Editing a minibinder against lactoylglutathione lyase

The target is lactoylglutathione lyase from Pseudomonadota.

Target sequence: METNSDKPRVLSYGHALFMVEDLEKSVKFYTEKLGFVVRPAKPLADGRTFAAFEQGIALVAGRKPDHRQIDHVAFEVNDVRAMRDRLKKDGVPFFTDLHDGPYGLTIYIADLDGLKVELYQPGLKAEAASI

Starting binder sequence: SKSPEEKIAEIKELVKNKEFEKARESIQELYIRLFEAGDPKNKPYKKELGKIALEAVKKAGDEKDIREFKLAARAYLRENGVELTPEEYKFLYQ

Predicted complex (target, then binder):
Amino acid sequence: METNSDKPRVLSYGHALFMVEDLEKSVKFYTEKLGFVVRPAKPLADGRTFAAFEQGIALVAGRKPDHRQIDHVAFEVNDVRAMRDRLKKDGVPFFTDLHDGPYGLTIYIADLDGLKVELYQPGLKAEAASI
Amino acid sequence: SKSPEEKIAEIKELVKNKEFEKARESIQELYIRLFEAGDPKNKPYKKELGKIALEAVKKAGDEKDIREFKLAARAYLRENGVELTPEEYKFLYQ
């Protein structure tokens, strides 16, 4: 029987990015009071620095009174290029096209309510043709 | 390439002329360019693109165009923190 393994699909939860007022203080809260473990992280595509935790959340500085505390949620997919093509055909709005993200080849799209969703595939890069 | 102002003017003309597929593609292309540039000075343009998508919903006649412009408007207005009036919210989400 044909399974989901041949179609682009989400494989697993990646993380949620929380917007906080003071990054350093929040990192201390999560590590010292909750025991979270920081893992290495590169700056976001928009240049903001952030802290990522092994427990599946990340933090970025920048209070935005017109935004909820969650900037986006992120998921690993089996085939981000195929997912991008299908979502474009289906008229799903994109915030980005394929680009190199901290967890692999990445796109950001919107769900039905406008929530930003990051979809990524580890081990791939946007190729030199994008240069 | 063309400035955001020039592209926005072109997109408004496409909506006016009911060239909805081209308008939606152009909105998304410009939005992606502005978003990936990461310049906070582009926020007004990103807000304007969301508002143009909302206006396109009002002009679109077929179900696919209405659905796709609603999705774009929800995405781009929400991401940029545009407050909707109760009437706009009902129109866009209900």

All structures and binding outcomes here are computed predictions, with no experimental measurement behind them.

The status of the first mutant, F35V/E79L/G81Q, is greatly diminished predicted affinity versus the starting design. In the starting binder, F35 on helix 2 rests against target F95 and T96, E79 on helix 4 forms a salt bridge with target K116, and loop residue G81 grazes target D66. The mutant cannot be placed reliably, so harm from losing the ring or the charge is only an inference.

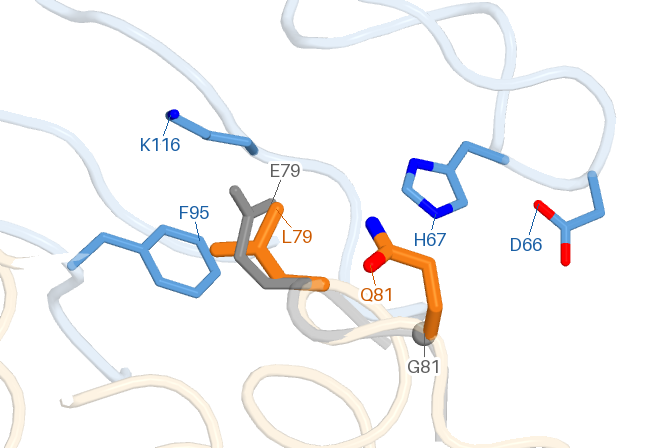
E79L and G81Q are shown with old side chains in gray, new ones in orange, and target D66, H67, F95 and K116 in blue. These views use one predicted model apiece and draw its polar contacts as dashes; the text counts only contacts that most of the models share.

As a variant of the starting design, I32N/F35W/E36L is a weaker predicted binder. Polar N32 gives up isoleucine's contact with target F94 and hydrogen bonds to the backbone of target D97, a bond that L36 loses. W35 meets target Y108 instead of F95, and binder Q28 leaves target F94 for K88. The new contacts apparently cannot replace the hold on the target's aromatic pair.

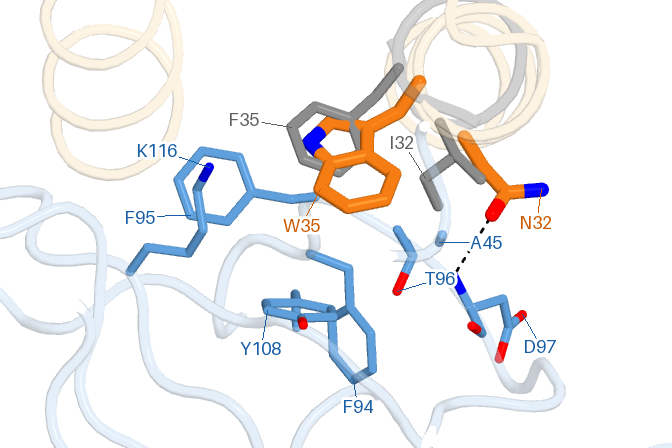
F35W and I32N are shown near target F94, F95, T96, D97 and Y108.

Incorporating E68H is expected to leave affinity about the same. Glutamate and histidine at this helix 4 position both lie against target G91, which suggests that the contact needs no negative charge. The edit is not kept.

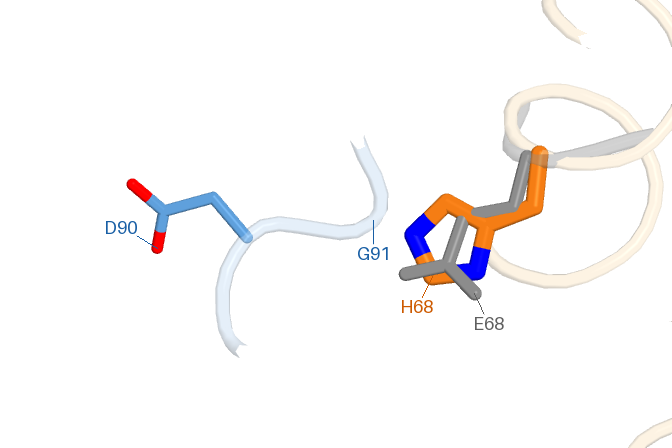
E68H is shown beside target D90 and G91.

Carrying R78W, the binder is impaired in predicted binding relative to the starting design. Binder R78, on helix 4, lies along target G114 and L115, close to the like charge of target R68. Tryptophan removes that repulsion and touches target R68, but loses the other contacts, which seem to be worth more.

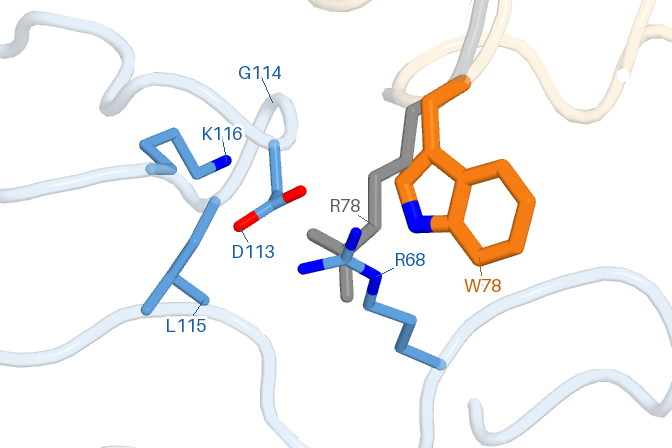
R78W is shown with target R68, G114 and L115.

With K43R/R78L/E79L, predicted binding goes down sharply. Arginine could in principle preserve the salt bridge from K43, on binder helix 3, to target D66, but the leucines offer neither the reach of binder R78 nor the charge that binder E79 presents to target K116. No dependable bound structure emerges to show which change matters.

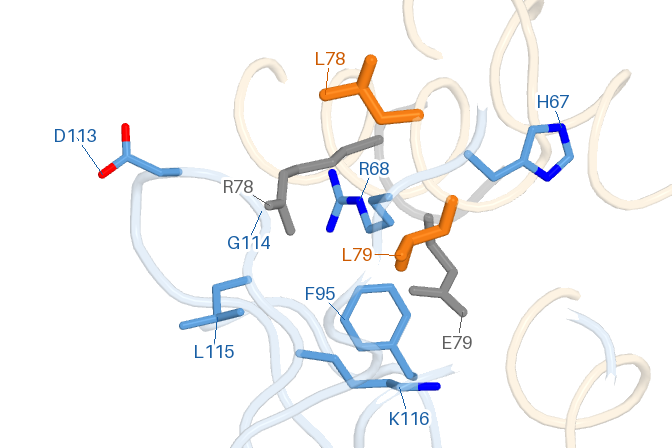
E79L and R78L are shown near target R68, F95, L115 and K116.

What K43S/A72W/R74M produces is much weaker predicted binding. The edits remove the side chains that bond to target D66 and the backbone of target L112, and put a large ring where alanine only brushes target P93. Crowding is plausible, but the mutant's placement is too uncertain to tell.

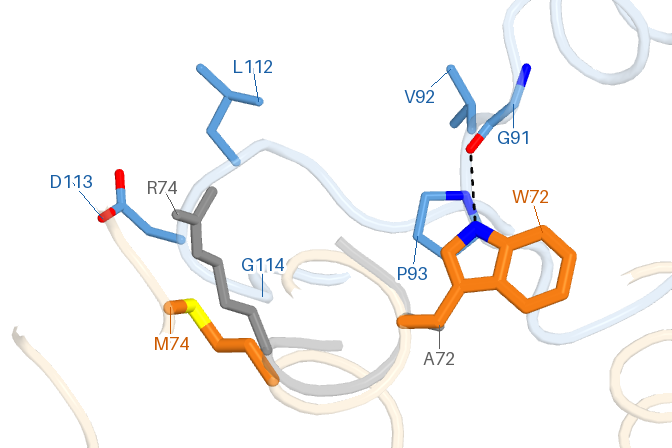
R74M and A72W are shown near target P93, L112 and D113.

The status of Y76M/R78H/G81R is greatly diminished predicted affinity. Binder Y76 hydrogen bonds to the backbone of target F94 and leans on target F95, and methionine has neither its hydroxyl nor its ring. Histidine shortens position 78, while R81 adds positive charge near target R68. Any of these could hurt, and again no trustworthy complex results.

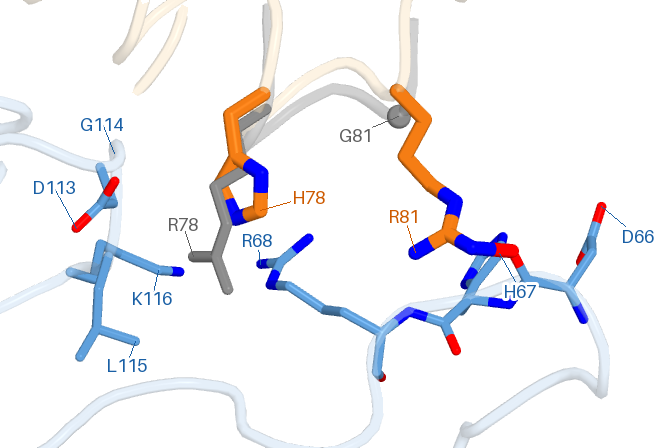
R78H and G81R are shown near target D66, H67, R68 and G114.

As a variant of the starting design, Q28M/Y31R/A75S is a far weaker predicted binder. Binder Q28 hydrogen bonds to the backbone of target F94, while binder Y31 and A75 cover target F95. The new contacts are uncertain, but losing that bond and bringing polar groups to a hydrophobic patch are likely costs.

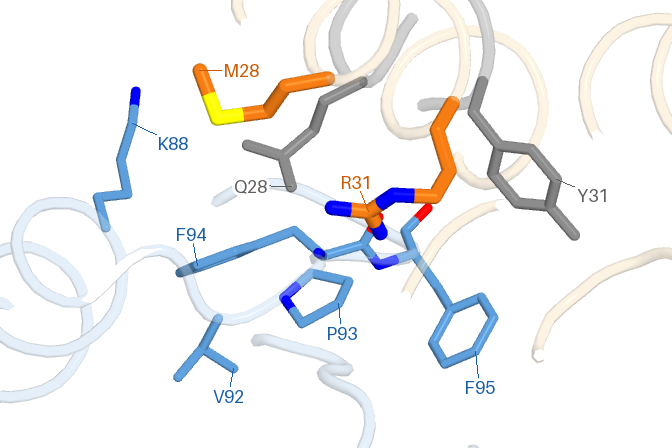
Q28M and Y31R are shown near target P93, F94 and F95, with the mutant overlaid on the earlier design's pose.

Incorporating G81E is predicted to boost affinity. Where glycine only skims target D66, glutamate reaches from the binder's loop to lie against target H67, hydrogen bond with it, and form a salt bridge with target R68. An acid appears to complement this basic spot without costing existing contacts. G81E is carried forward, making this the best design so far.

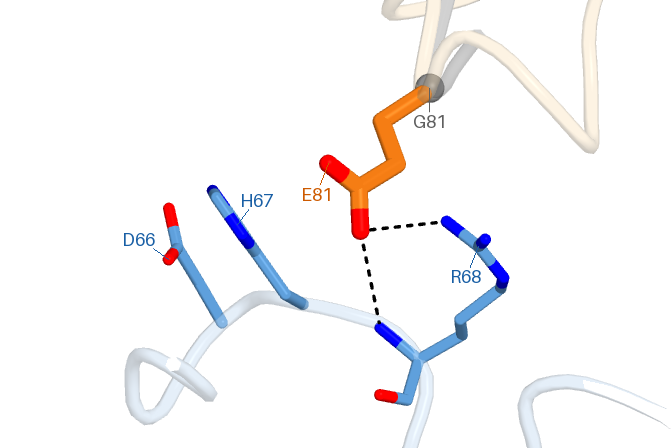
G81E is shown with target D66, H67 and R68.

Carrying Y31M/E68H/E81T, the binder is severely impaired in predicted binding relative to the best design so far. M31 scarcely reaches target F95, which tyrosine covers, and T81 still touches target H67 but loses the hydrogen bond and salt bridge. H68 adds a bond to the backbone of target D90. Since E68H alone is neutral in the starting design, the other edits are the likelier causes.

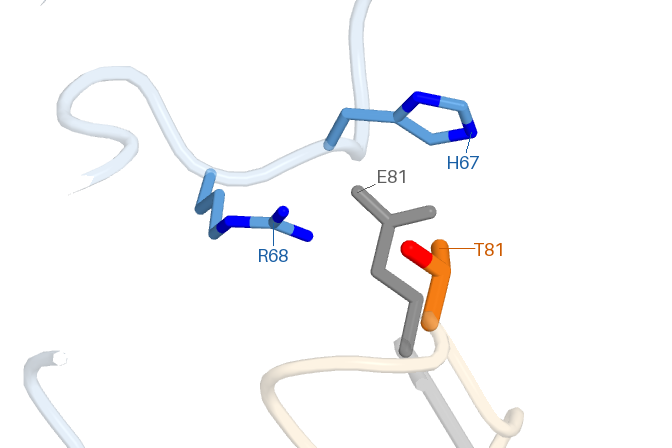
E81T is shown beside target H67 and R68.

With R74K/E81F/Y93W, predicted binding goes down steeply. K74 keeps the bond to the backbone of target L112, and W93, on helix 5, still touches and hydrogen bonds to target D113. F81 lies against target M19, H67 and R68 but cannot make glutamate's polar bonds, which makes it the leading suspect.

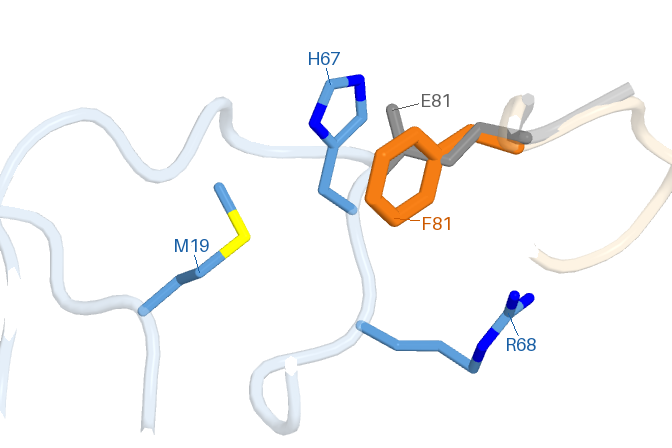
E81F is shown with target M19, H67 and R68.

What Q28H/K51R/F69L produces is far weaker modelled binding. H28 loses glutamine's backbone hydrogen bond and packing with target F94, and only grazes target V92 and P93. Binder positions 51 and 69 make no lasting target contact before or after, though they could affect the binder's own fold.

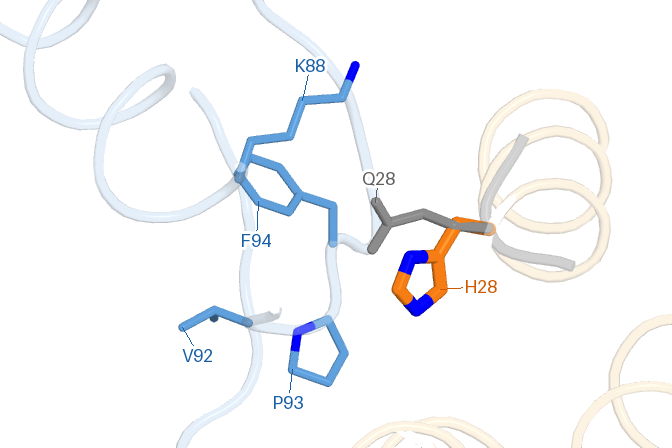
Q28H is shown near target K88, V92, P93 and F94.

The status of E36Q is predicted affinity roughly retained from the best design so far. Glutamine, like glutamate, rests on target T96 and hydrogen bonds to the backbone of target D97, so length and bonding ability seem to matter more than charge. The edit is not carried forward.

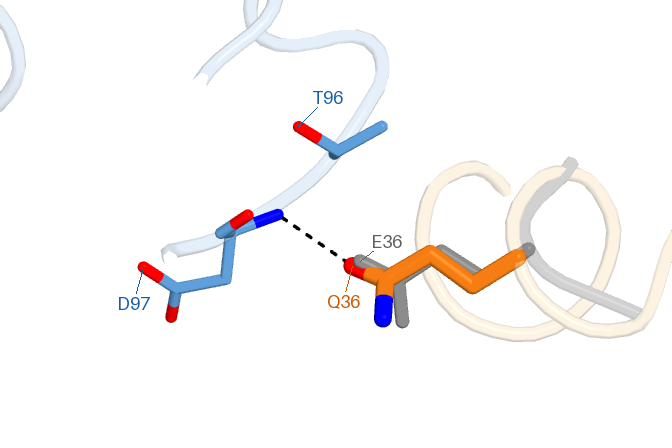
E36Q is shown beside target T96 and D97.

As a variant of the best design so far, I32V/E79I/E81N is a much weaker predicted binder. V32 keeps the contacts with target F94 and T96. I79 still touches target F95 and escapes the like charge of target D71, but forfeits salt bridges to target R68 and K116. N81 keeps only a nonbonded contact with target H67, and binder R78 slips off target L115. The lost charge pairs probably explain much of the drop.

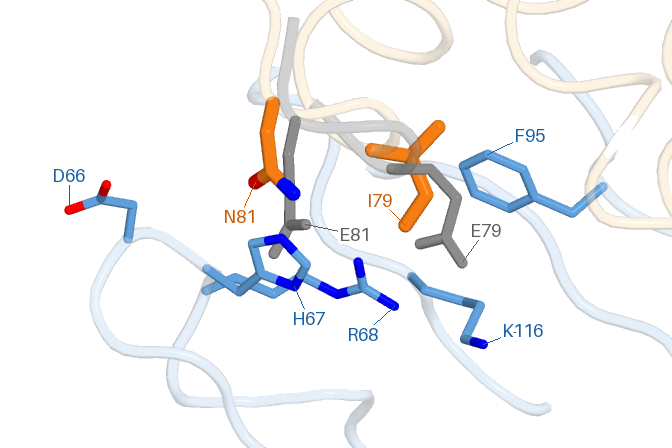
E79I and E81N are shown near target H67, R68, F95 and K116.

Incorporating E68H/E83D/Y93W is expected to boost affinity. Binder loop residue E83 has no stable partner on the target, whereas the shorter D83 hydrogen bonds to target H67. Binder E81 gives up its own bond to that histidine and settles against target R68. H68 and W93 preserve the contacts with target G91 and D113, respectively. The rearranged loop contacts are a plausible cause, but no mutant isolates E83D. All three edits join G81E in the best design so far.

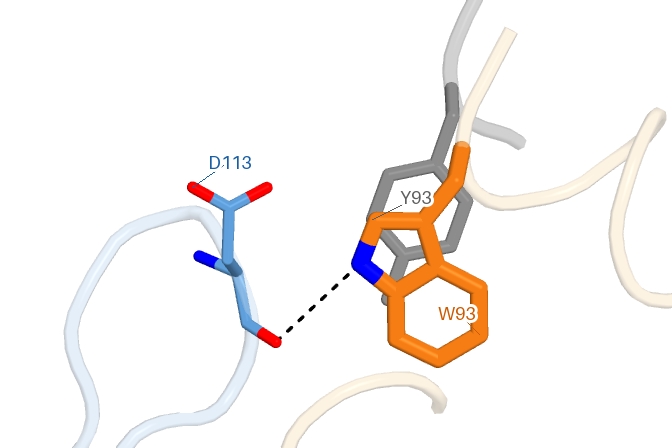
Y93W is shown beside target D113.

Carrying E81D, the binder is impaired in predicted binding relative to this updated design. Here binder E81 forms salt bridges with target K64 and R68. Aspartate keeps the latter and adds a backbone bond there, but misses the lysine, and binder D83 loses its bond to target H67. Reach seems to count alongside charge.

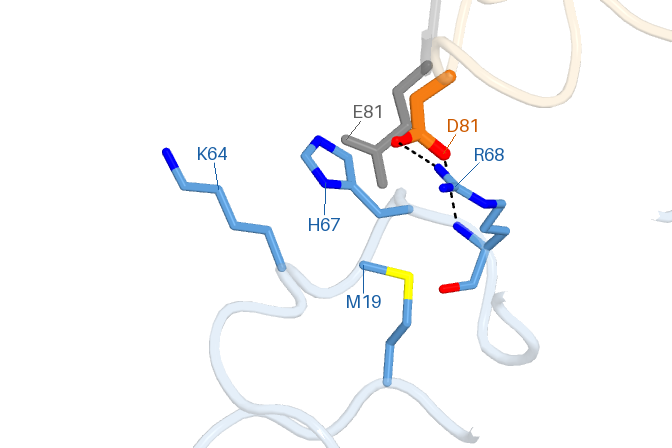
E81D is shown with target M19, K64, H67 and R68.

With F35W/E36D/R74F, predicted binding goes down markedly. W35 again leaves target F95, this time for target H99, and the shorter D36 loses hold of target T96 and D97. F74 touches target D113 and G114 but lacks arginine's bond to the backbone of target L112. Gains elsewhere, including a bond from binder H68 to target D90, apparently do not compensate.

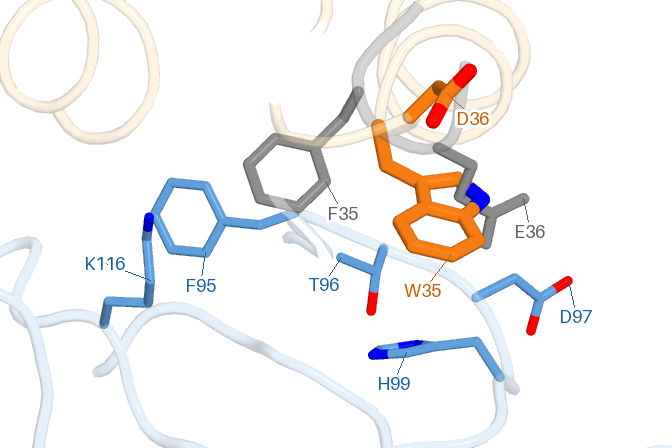
F35W and E36D are shown near target F95, T96, D97 and H99.

What F35D/E36K/R78H produces is much weaker predicted binding. D35 hardly reaches target F95 and T96, and K36 has no lasting target contact. H78 retains target G114 but loses arginine's contacts with target R68 and L115 and its bond to the backbone of target I70. Both binder helices lose packing, so the cost may be shared.

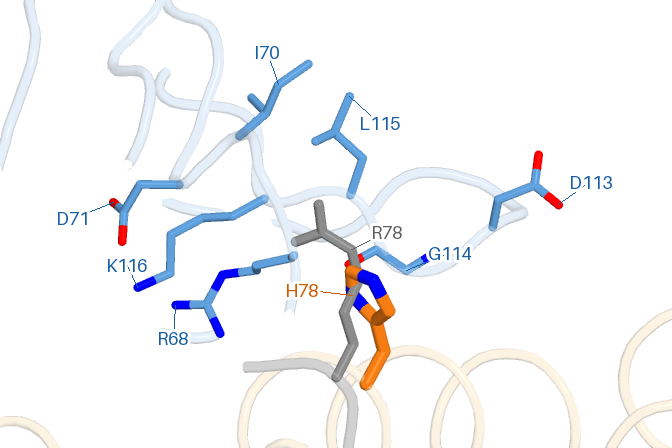
R78H is shown with target R68, I70, G114 and L115.

The status of E81F alone is greatly diminished predicted affinity versus the best design so far. The ring lies against target M19 and H67, but the salt bridges to target K64 and R68 disappear, as do the hydrogen bonds from binder E79 and D83 to that target loop. Hydrophobic contact seems a poor substitute for this polar network.

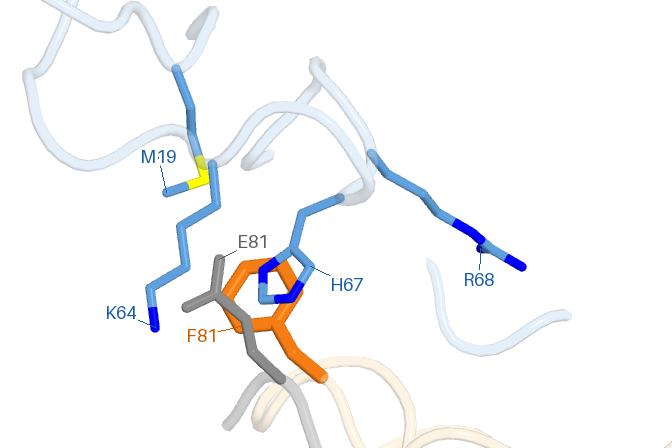
E81F is shown near target M19, K64, H67 and R68.

The overall best design carries E68H/G81E/E83D/Y93W. It is predicted to bind far better than the start, with a confidently modelled interface.

Final binder sequence: SKSPEEKIAEIKELVKNKEFEKARESIQELYIRLFEAGDPKNKPYKKELGKIALEAVKKAGDEKDIRHFKLAARAYLRENEVDLTPEEYKFLWQ

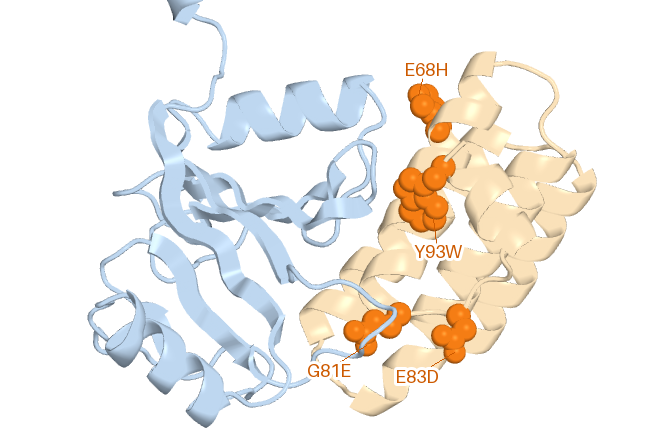
The whole final complex shows the target in pale blue, the binder in pale orange, and the side chains changed by E68H/G81E/E83D/Y93W as orange spheres.

The predictions favor a binder that covers target P93 through T96 with hydrophobic side chains and hydrogen bonds to the nearby backbone. Binder Y31, I32, F35, L71, A75 and Y76 supply the cover, while Q28, Y76 and either glutamate or glutamine at 36 supply the bonds. Binder R74 and W93 hold target L112 and D113. Most of these positions change only in combination, and L71 never does, so their individual needs are inferred. Binder position 68 accepts glutamate or histidine.

Facing target K64, H67, R68 and K116, the predictions favor acids: most clearly glutamate at binder position 81, with glutamate at 79 and aspartate at 83 supported only by combined edits. They also favor keeping binder R78 despite the like charge nearby. The changes to avoid are shortening or neutralizing binder E81, placing tryptophan at 78 and, less certainly, making 79 hydrophobic or trading away contact with target F94 and F95.